The starting design was an 87-residue minibinder directed at a CdiI immunity protein domain-containing protein from Streptomycetaceae. All structures and outcomes described here were computed predictions, not laboratory measurements.

Target sequence: MWPNAVANALSCFERAFNQPGRYLDASEFEAPGVGDARDDLEWAMRHLPPGAQQDLGRLITRIDEEFERRTLPDPNNIELAVFGWWWTRMRER

Starting design: SPAEELFQPLKRAFIFLLKKLKEESGAEWIDEYIRQAEAAKSYEEIVAIYNKIRPMVQELAKRSSRLKKIAELLERLMGLIYEAMNQ

Folding the sequences together gives this model.
Amino acid sequence: MWPNAVANALSCFERAFNQPGRYLDASEFEAPGVGDARDDLEWAMRHLPPGAQQDLGRLITRIDEEFERRTLPDPNNIELAVFGWWWTRMRER
Amino acid sequence: SPAEELFQPLKRAFIFLLKKLKEESGAEWIDEYIRQAEAAKSYEEIVAIYNKIRPMVQELAKRSSRLKKIAELLERLMGLIYEAMNQ
């Protein structure tokens, strides 16, 4: 079951990043959206064996770099950092 | 300790979510619990506050998808608080 969740999360980011524009479209933040997908990847990292963690970790690093480039910090959501840094992002001003 | 260091961030997140719940629902009864949460000095006090209001939060969650999301975040936060209490 978790392998499907990982595949679905990766597909969510692939679709989101393939859209044109400097920043992610607002629809990508609607549930289930990129925040929920990133939650699933974080869960998978905590539950995978070390070898699989290394492979998935490299993909997540690339996803996180692109996500940061395509989003802005949202000062209204600073307190949501307890759920993960990605919950403090927004698509554009 | 890690649990002590997390208390203030987790308390601030709880207060933040209660304020969002109030803003989205208009329910004035939430204000008293925001005041109680601001005064809380322990995880046990935060848990007690949430346990008391949880049925009312679940009723608000039926009203809209935005209220449902806030309620889901509150449940996630309680999970983090229980984890911190077990540290």
């Amino acid at each position: 079951m978790w392998p499907n969740a990982v595949a679905n999360a990766l597909s969510c980011f692939e679709r989101a990043f393939n859209q044109p524009g400097r920043y992610l479209d607002a629809s990508e933040f609607e549930a289930p959206g990129v925040g929920d997908a990133r939650d699933d990847l974080e869960w998978a990292m905590r539950h995978l064996p070390p070898g699989a963690q290394q492979d998935l970790g490299r993909l997540i690093t690339r996803i996180d770099e692109e996500f940061e480039r395509r989003t802005l910090p949202d000062p209204n959501n600073i307190e949501l950092a307890v759920f993960g840094w990605w919950w403090t992002r927004m698509r554009e001003r | 300790s890690p649990a002590e260091e997390l208390f203030q961030p987790l308390k601030r997140a709880f207060i933040f979510l209660l304020k969002k719940l109030k803003e989205e629902s208009g329910a004035e009864w939430i204000d008293e619990y925001i005041r109680q949460a601001e005064a809380a000095k322990s995880y046990e006090e935060i848990v007690a506050i949430y346990n008391k209001i949880r049925p009312m939060v679940q009723e608000l969650a039926k009203r809209s998808s935005r209220l449902k999301k806030i309620a889901e975040l509150l449940e996630r936060l309680m999970g983090l608080i229980y984890e911190a209490m077990n540290q």

The binder met the target with helices 1 and 4. On helix 1, Leu10, Ala13, Phe16 and Leu17 covered a hydrophobic patch formed by target Leu80, Val82 and Phe83, while Arg12 paired with target Glu79. On helix 4, Leu73, Leu77 and Leu80 gathered around target Phe83, and Lys69 and Arg76 formed salt bridges to target Asp36 and Asp39, respectively.

## Candidate 1

In Arg12Asn/Phe16Leu/Ala27Glu, the replaced arginine had bridged to target Glu79, the phenylalanine had touched target Asn76, Glu79 and Leu80, and the loop alanine had no stable contact. All told, the variant was predicted to bind more strongly and became the baseline.

Asn12 and Leu16 still touched target Glu79, while binder Leu17 reached target Leu80 and binder Lys20 hydrogen-bonded to target Asn77. Smaller side chains may have let helix 1 settle differently, offsetting the lost salt bridge.

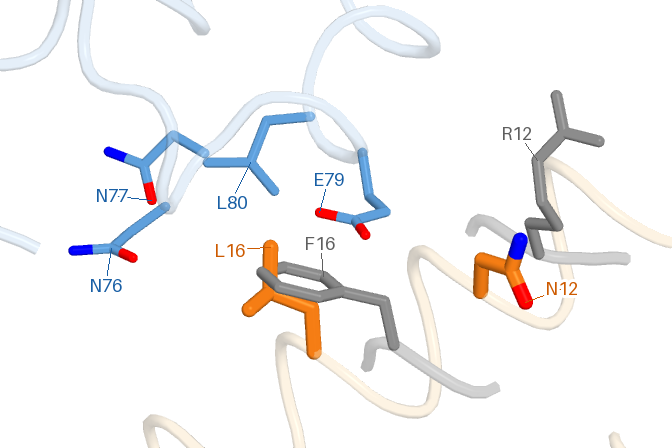
Phe16Leu and Arg12Asn near target Asn76, Asn77, Glu79 and Leu80, with old side chains gray, new ones orange and target residues blue. In every panel, a dashed line is a polar contact in that particular model; the text goes by what most predictions agree on, which may be fewer bonds.

## Candidate 2

Lys20Trp/Leu77Val replaced the lysine bonded to target Asn77 and a leucine lying against target Phe83. Binding was expected to fall, and the baseline stood.

Trp20 rested against target Asn77, Leu80 and Arg93 without the hydrogen bond. Val77 still touched target Phe83, but binder Leu17 no longer did, suggesting disturbed hydrophobic packing.

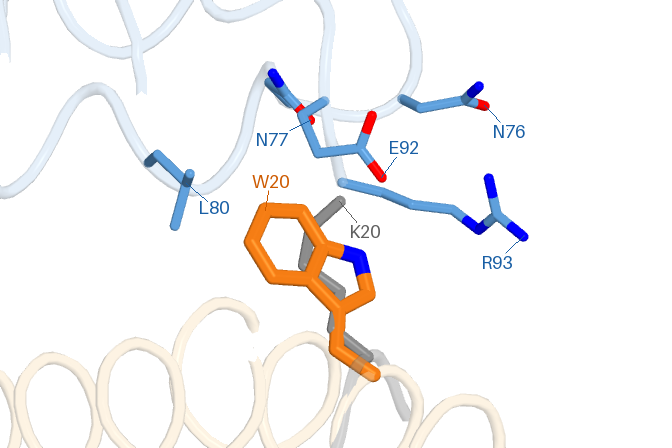
Lys20Trp near target Asn77, Leu80 and Arg93.

## Candidate 3

Ser65Ala/Arg76Lys altered a noncontacting serine on helix 4 and the arginine engaging target Asp39 and Phe83. Compared with the baseline, it produced tighter predicted binding and was carried forward.

Lys76 kept the salt bridge and packing but lacked arginine's hydrogen bond to the target Phe83 backbone. Contacts did not explain the gain, although alanine's preference for helices may have contributed.

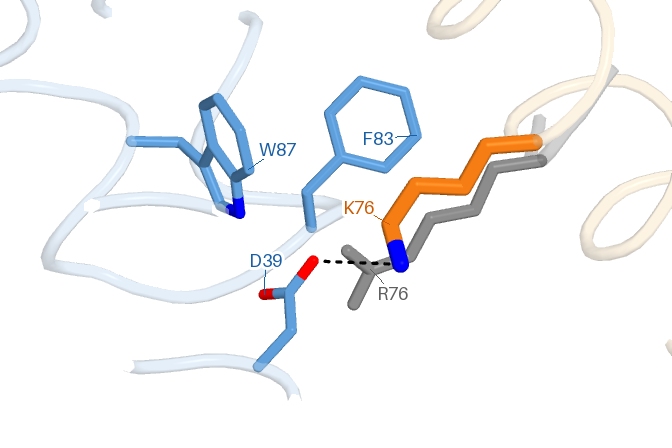
Arg76Lys near target Asp39, Phe83 and Trp87.

## Candidate 4

Ile30Val/Glu72Gln changed a helix 2 residue outside the interface and a glutamate that grazed target Ala31. This form was predicted to outperform the baseline and replaced it.

Neither position gained contacts, but binder Glu23 paired with target Arg93. Removing a negative charge plausibly suited the acidic surface facing helix 4.

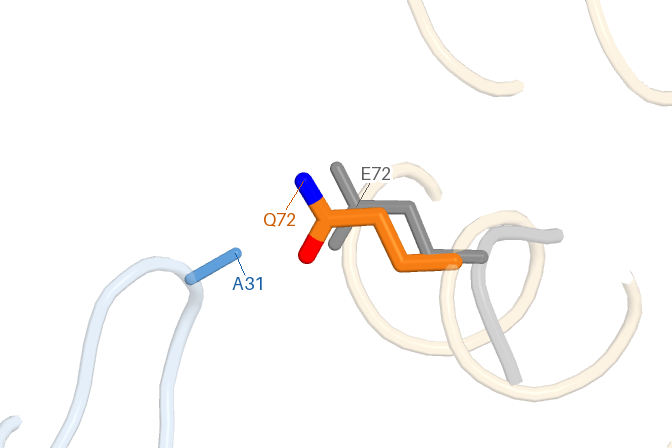
Glu72Gln beside target Ala31.

## Candidate 5

Leu16Phe/Gln72Glu restored two starting residues, where leucine had touched target Glu79 and Leu80 and glutamine had brushed target Ala31. The variant was predicted to bind far more weakly.

Phe16 regained target Asn76, but binder Lys20 and Glu23 lost their links to target Asn77, Glu92 and Arg93. The larger ring, the restored charge or both could have been responsible.

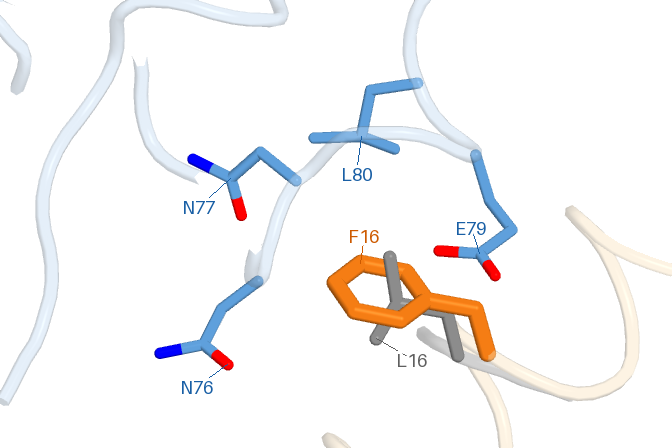
Leu16Phe near target Asn76, Glu79 and Leu80.

## Candidate 6

Ala13Gly/Leu16Phe changed two helix 1 residues that lay against target Glu79. Binding was expected to fall sharply.

The binder could not be placed reliably. Glycine may have loosened the helix and removed a small packing surface, but its effect was inseparable from that of phenylalanine.

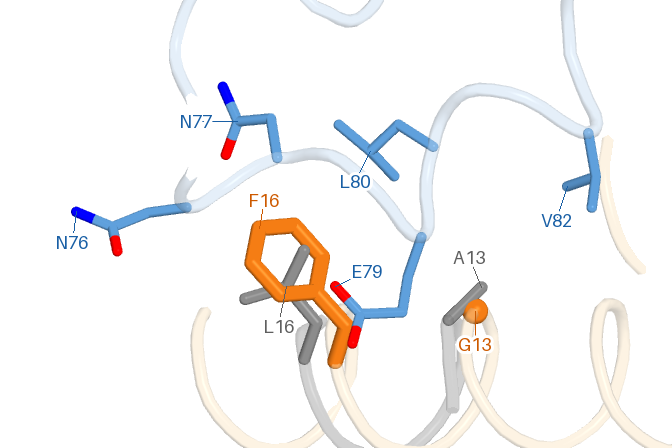
Leu16Phe and Ala13Gly near target Glu79, Leu80 and Val82.

## Candidate 7

Leu17Lys/Leu77Ile replaced two leucines touching target Phe83, the first also touching target Leu80. Relative to the baseline, it produced much looser predicted binding.

No dependable bound arrangement emerged. Placing a charge against the hydrophobic patch was a likely cost, and isoleucine's different branching may have added to it.

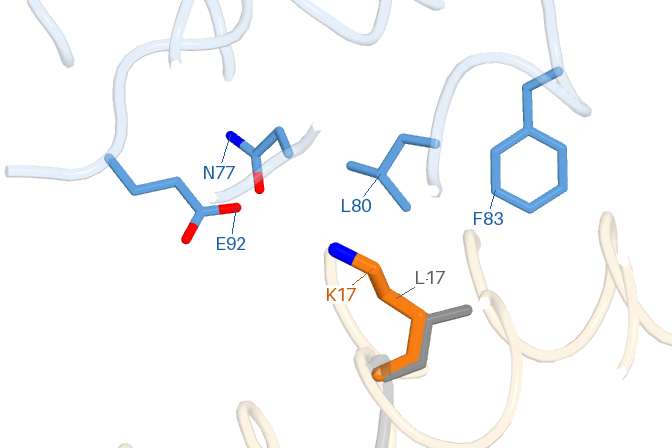
Leu17Lys, overlaid on the earlier design's pose, near target Leu80 and Phe83.

## Candidate 8

Pro9Leu/Arg66Gln changed a proline grazing target Val82 and an arginine hydrogen-bonded to the target Glu92 backbone. This form performed far worse than the baseline in the prediction.

Leu9 added no packing and Gln66 had no stable partner. Binder Lys20 and Glu23 also lost their salt bridges to target Glu92 and Arg93, suggesting a weakened hold on the target's tail.

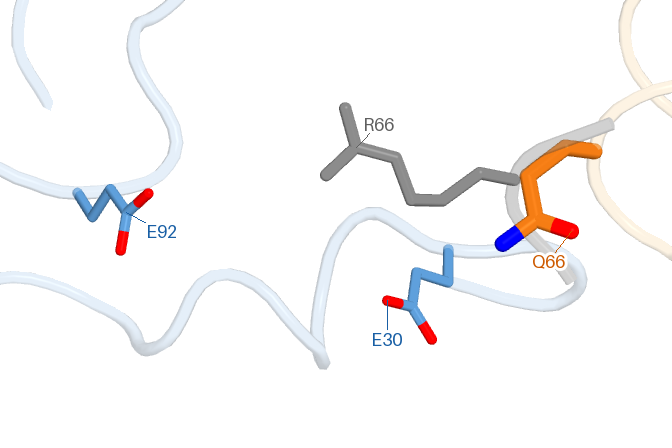
Arg66Gln near target Glu30 and Glu92.

## Candidate 9

Ala65Ile/Arg66Tyr replaced an alanine now resting on target Glu30 and the same backbone-bonded arginine. Overall, the variant was predicted to bind more weakly.

Both new residues touched target Glu30, with Tyr66 hydrogen-bonding to it and reaching target Arg93. These gains apparently did not repay the loss of the backbone bond and of binder Glu23's salt bridge.

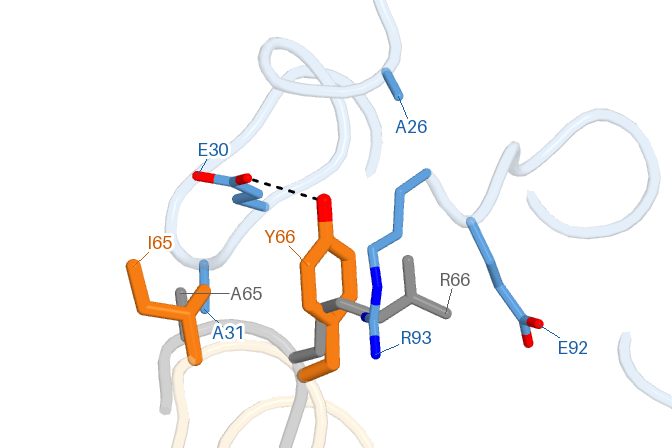
Arg66Tyr and Ala65Ile near target Glu30, Glu92 and Arg93.

## Candidate 10

Ala13Gly/Lys20Val removed a methyl group touching target Glu79 and the lysine linking target Asn77 and Glu92. Expected binding dropped steeply.

The binder's position was too uncertain to assign contacts. Valine could not supply lysine's polar interactions, and both mutations may have destabilized helix 1.

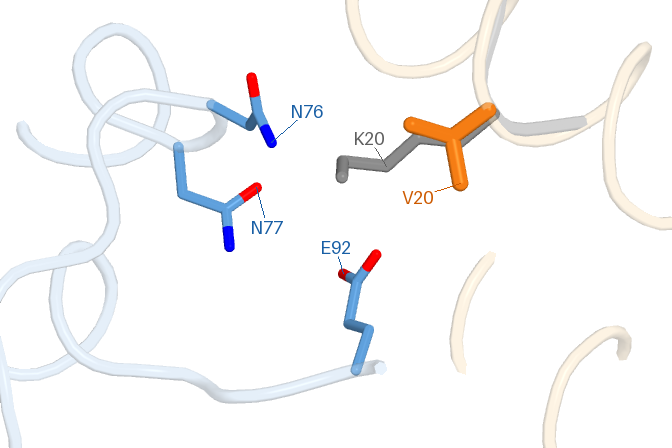
Lys20Val, overlaid on the earlier design's pose, near target Asn76, Asn77 and Glu92.

## Candidate 11

Arg66Pro/Lys76Glu/Leu77Trp altered helix 4 residues that engaged target Glu92, Asp39 and Phe83, respectively. Against the baseline, it gave much looser modelled binding.

Pro66 lost contact and Glu76 sat close to the like-charged target Asp39, while Trp77 stayed against target Phe83. Charge repulsion and a proline within the helix were both plausible causes.

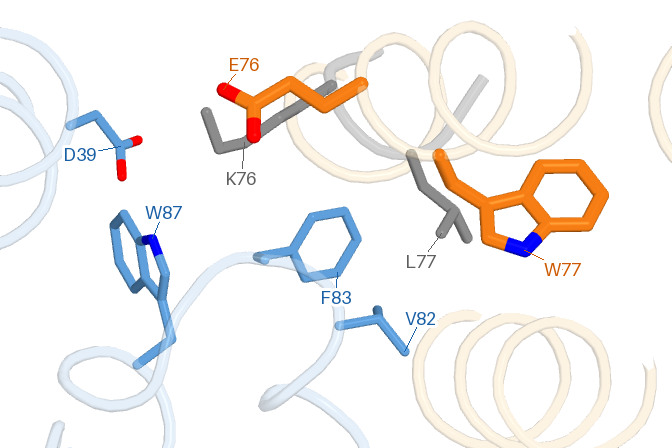
Lys76Glu and Leu77Trp near target Asp39, Phe83 and Trp87.

## Candidate 12

Leu16Arg/Lys68Arg replaced the leucine against target Glu79 and Leu80 and a lysine without a stable partner. This form was predicted to perform better and became the baseline.

Arg16 gave up target Leu80 but formed a salt bridge with target Glu79, whereas Arg68 only grazed target Ala31. Binder Lys20 and Lys69 gained hydrogen bonds to the backbones of target Asn76 and Phe29. The new charge pair probably helped, although it was not tested alone.

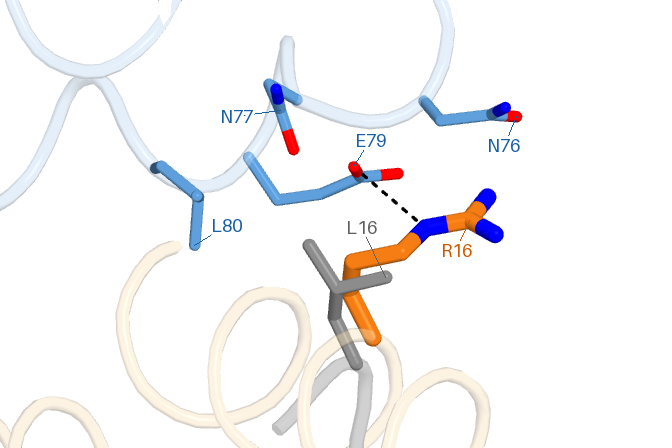
Leu16Arg near target Asn76, Glu79 and Leu80.

## Candidate 13

Pro9Val/Arg68Ile/Lys76Tyr changed two marginal contacts and the lysine that paired with target Asp39 while lying along target Phe83 and Trp87. All told, the variant was predicted to bind far more weakly.

No reliable complex was obtained. Tyrosine's inability to form the salt bridge offered one possible reason.

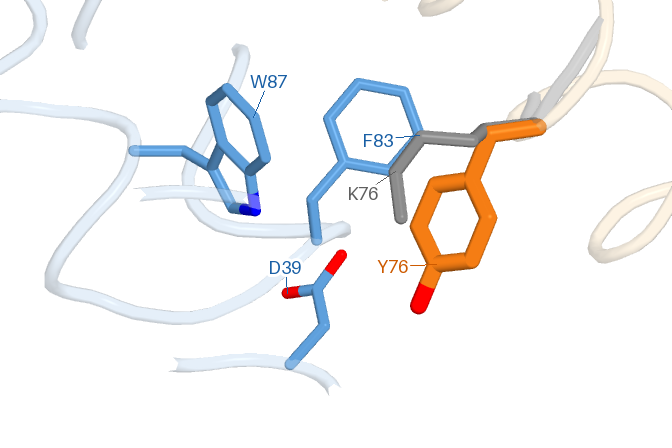
Lys76Tyr, overlaid on the earlier design's pose, near target Asp39, Phe83 and Trp87.

## Candidate 14

Asn51Ser/Gln72Arg altered a noncontacting helix 3 residue and a glutamine skimming target Ala31 and Asp36. Binding was expected to decline.

Arg72 formed a salt bridge with target Asp36, but binder Lys69 lost its own, along with its contact with target Glu30. The arginine appeared to displace an existing interaction rather than add one.

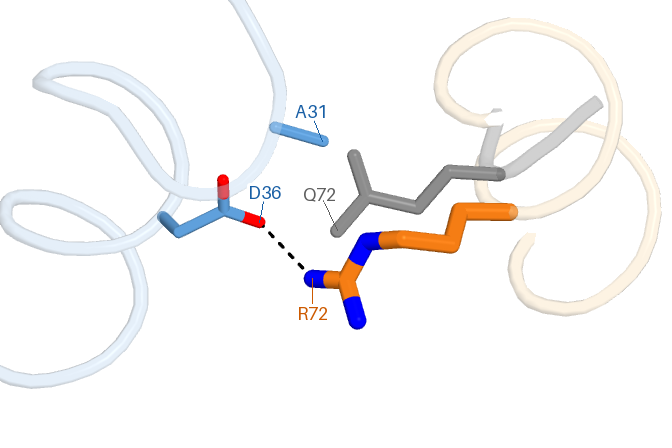
Gln72Arg near target Ala31 and Asp36.

## Candidate 15

Leu17Ala/Leu77His replaced leucines that met target Phe83 from helices 1 and 4. It produced far looser predicted binding than the baseline.

Neither new residue held a contact, and the binder sat differently. A shorter side chain and a more polar one probably left too little hydrophobic surface to anchor it.

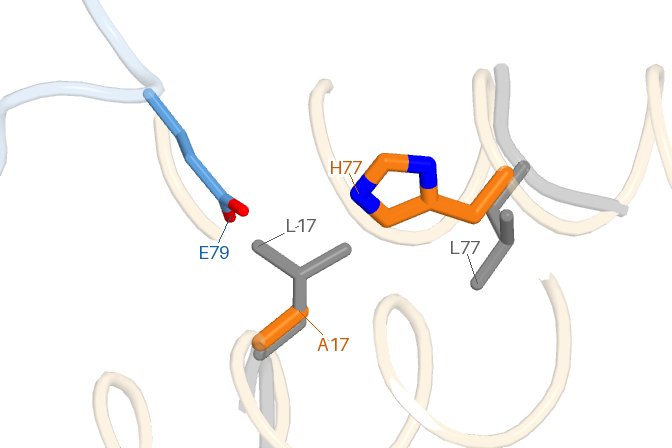
Leu17Ala and Leu77His with target Glu79, the old binder overlaid on the new pose.

## Candidate 16

Lys20Tyr/Arg66Pro replaced the lysine engaging target Asn76, Asn77 and Glu92 and an arginine now near the like-charged target Arg93. This form was predicted to fare far worse than the baseline.

Tyr20 kept both hydrogen bonds but lost target Glu92. Pro66 made no stable contact, and binder Ala65, Lys69 and Leu73 each lost an interaction. The missing salt bridge and a distorted helix 4 may both have mattered.

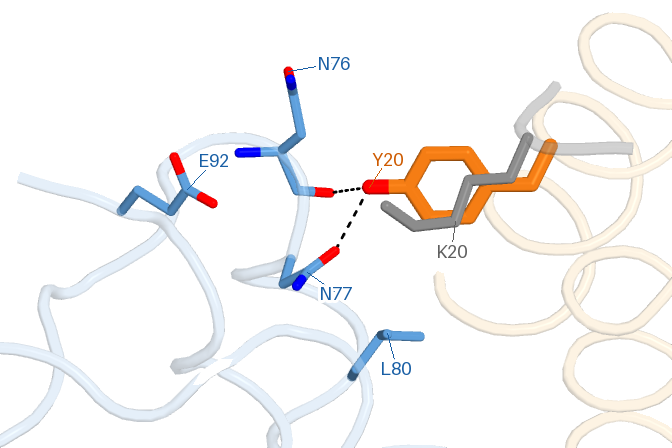
Lys20Tyr near target Asn76, Asn77 and Glu92.

## Final design and target preferences

Candidate 12 was the best design, with far stronger predicted binding than the start. It carried Arg12Asn/Phe16Arg/Ala27Glu/Ile30Val/Ser65Ala/Lys68Arg/Glu72Gln/Arg76Lys.

Final sequence: SPAEELFQPLKNAFIRLLKKLKEESGEEWVDEYIRQAEAAKSYEEIVAIYNKIRPMVQELAKRSARLRKIAQLLEKLMGLIYEAMNQ

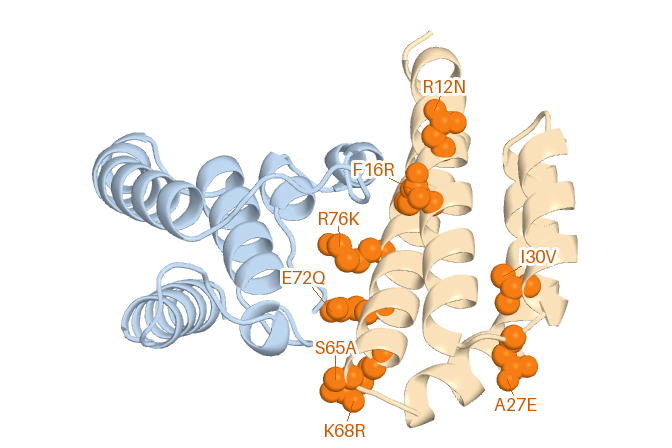
The final complex, with the target pale blue, the binder pale orange and side chains that differ from the start as orange spheres.

The predictions favored leucines at binder positions 10, 17, 73, 77 and 80 over target Leu80, Val82 and Phe83, with binder Ala13 against target Glu79. Around this core they favored long, positive side chains matched to separate acidic partners: binder Arg16, Lys20, Lys69 and Lys76 with target Glu79, Glu92, Asp36 and Asp39, respectively. Binder Glu24 complemented target Arg93. Neutral glutamine was preferred at binder position 72, and every candidate replacing binder Arg66 fared worse, although its final contacts did not explain why.

Because mutations came in groups, individual effects remained inferences. With that limit, the predictions disfavored glycine at binder position 13, phenylalanine at 16, replacement of Leu17 or Leu77, loss of positive charge at 20 or 76, proline at 66, and a second positive residue competing for target Asp36.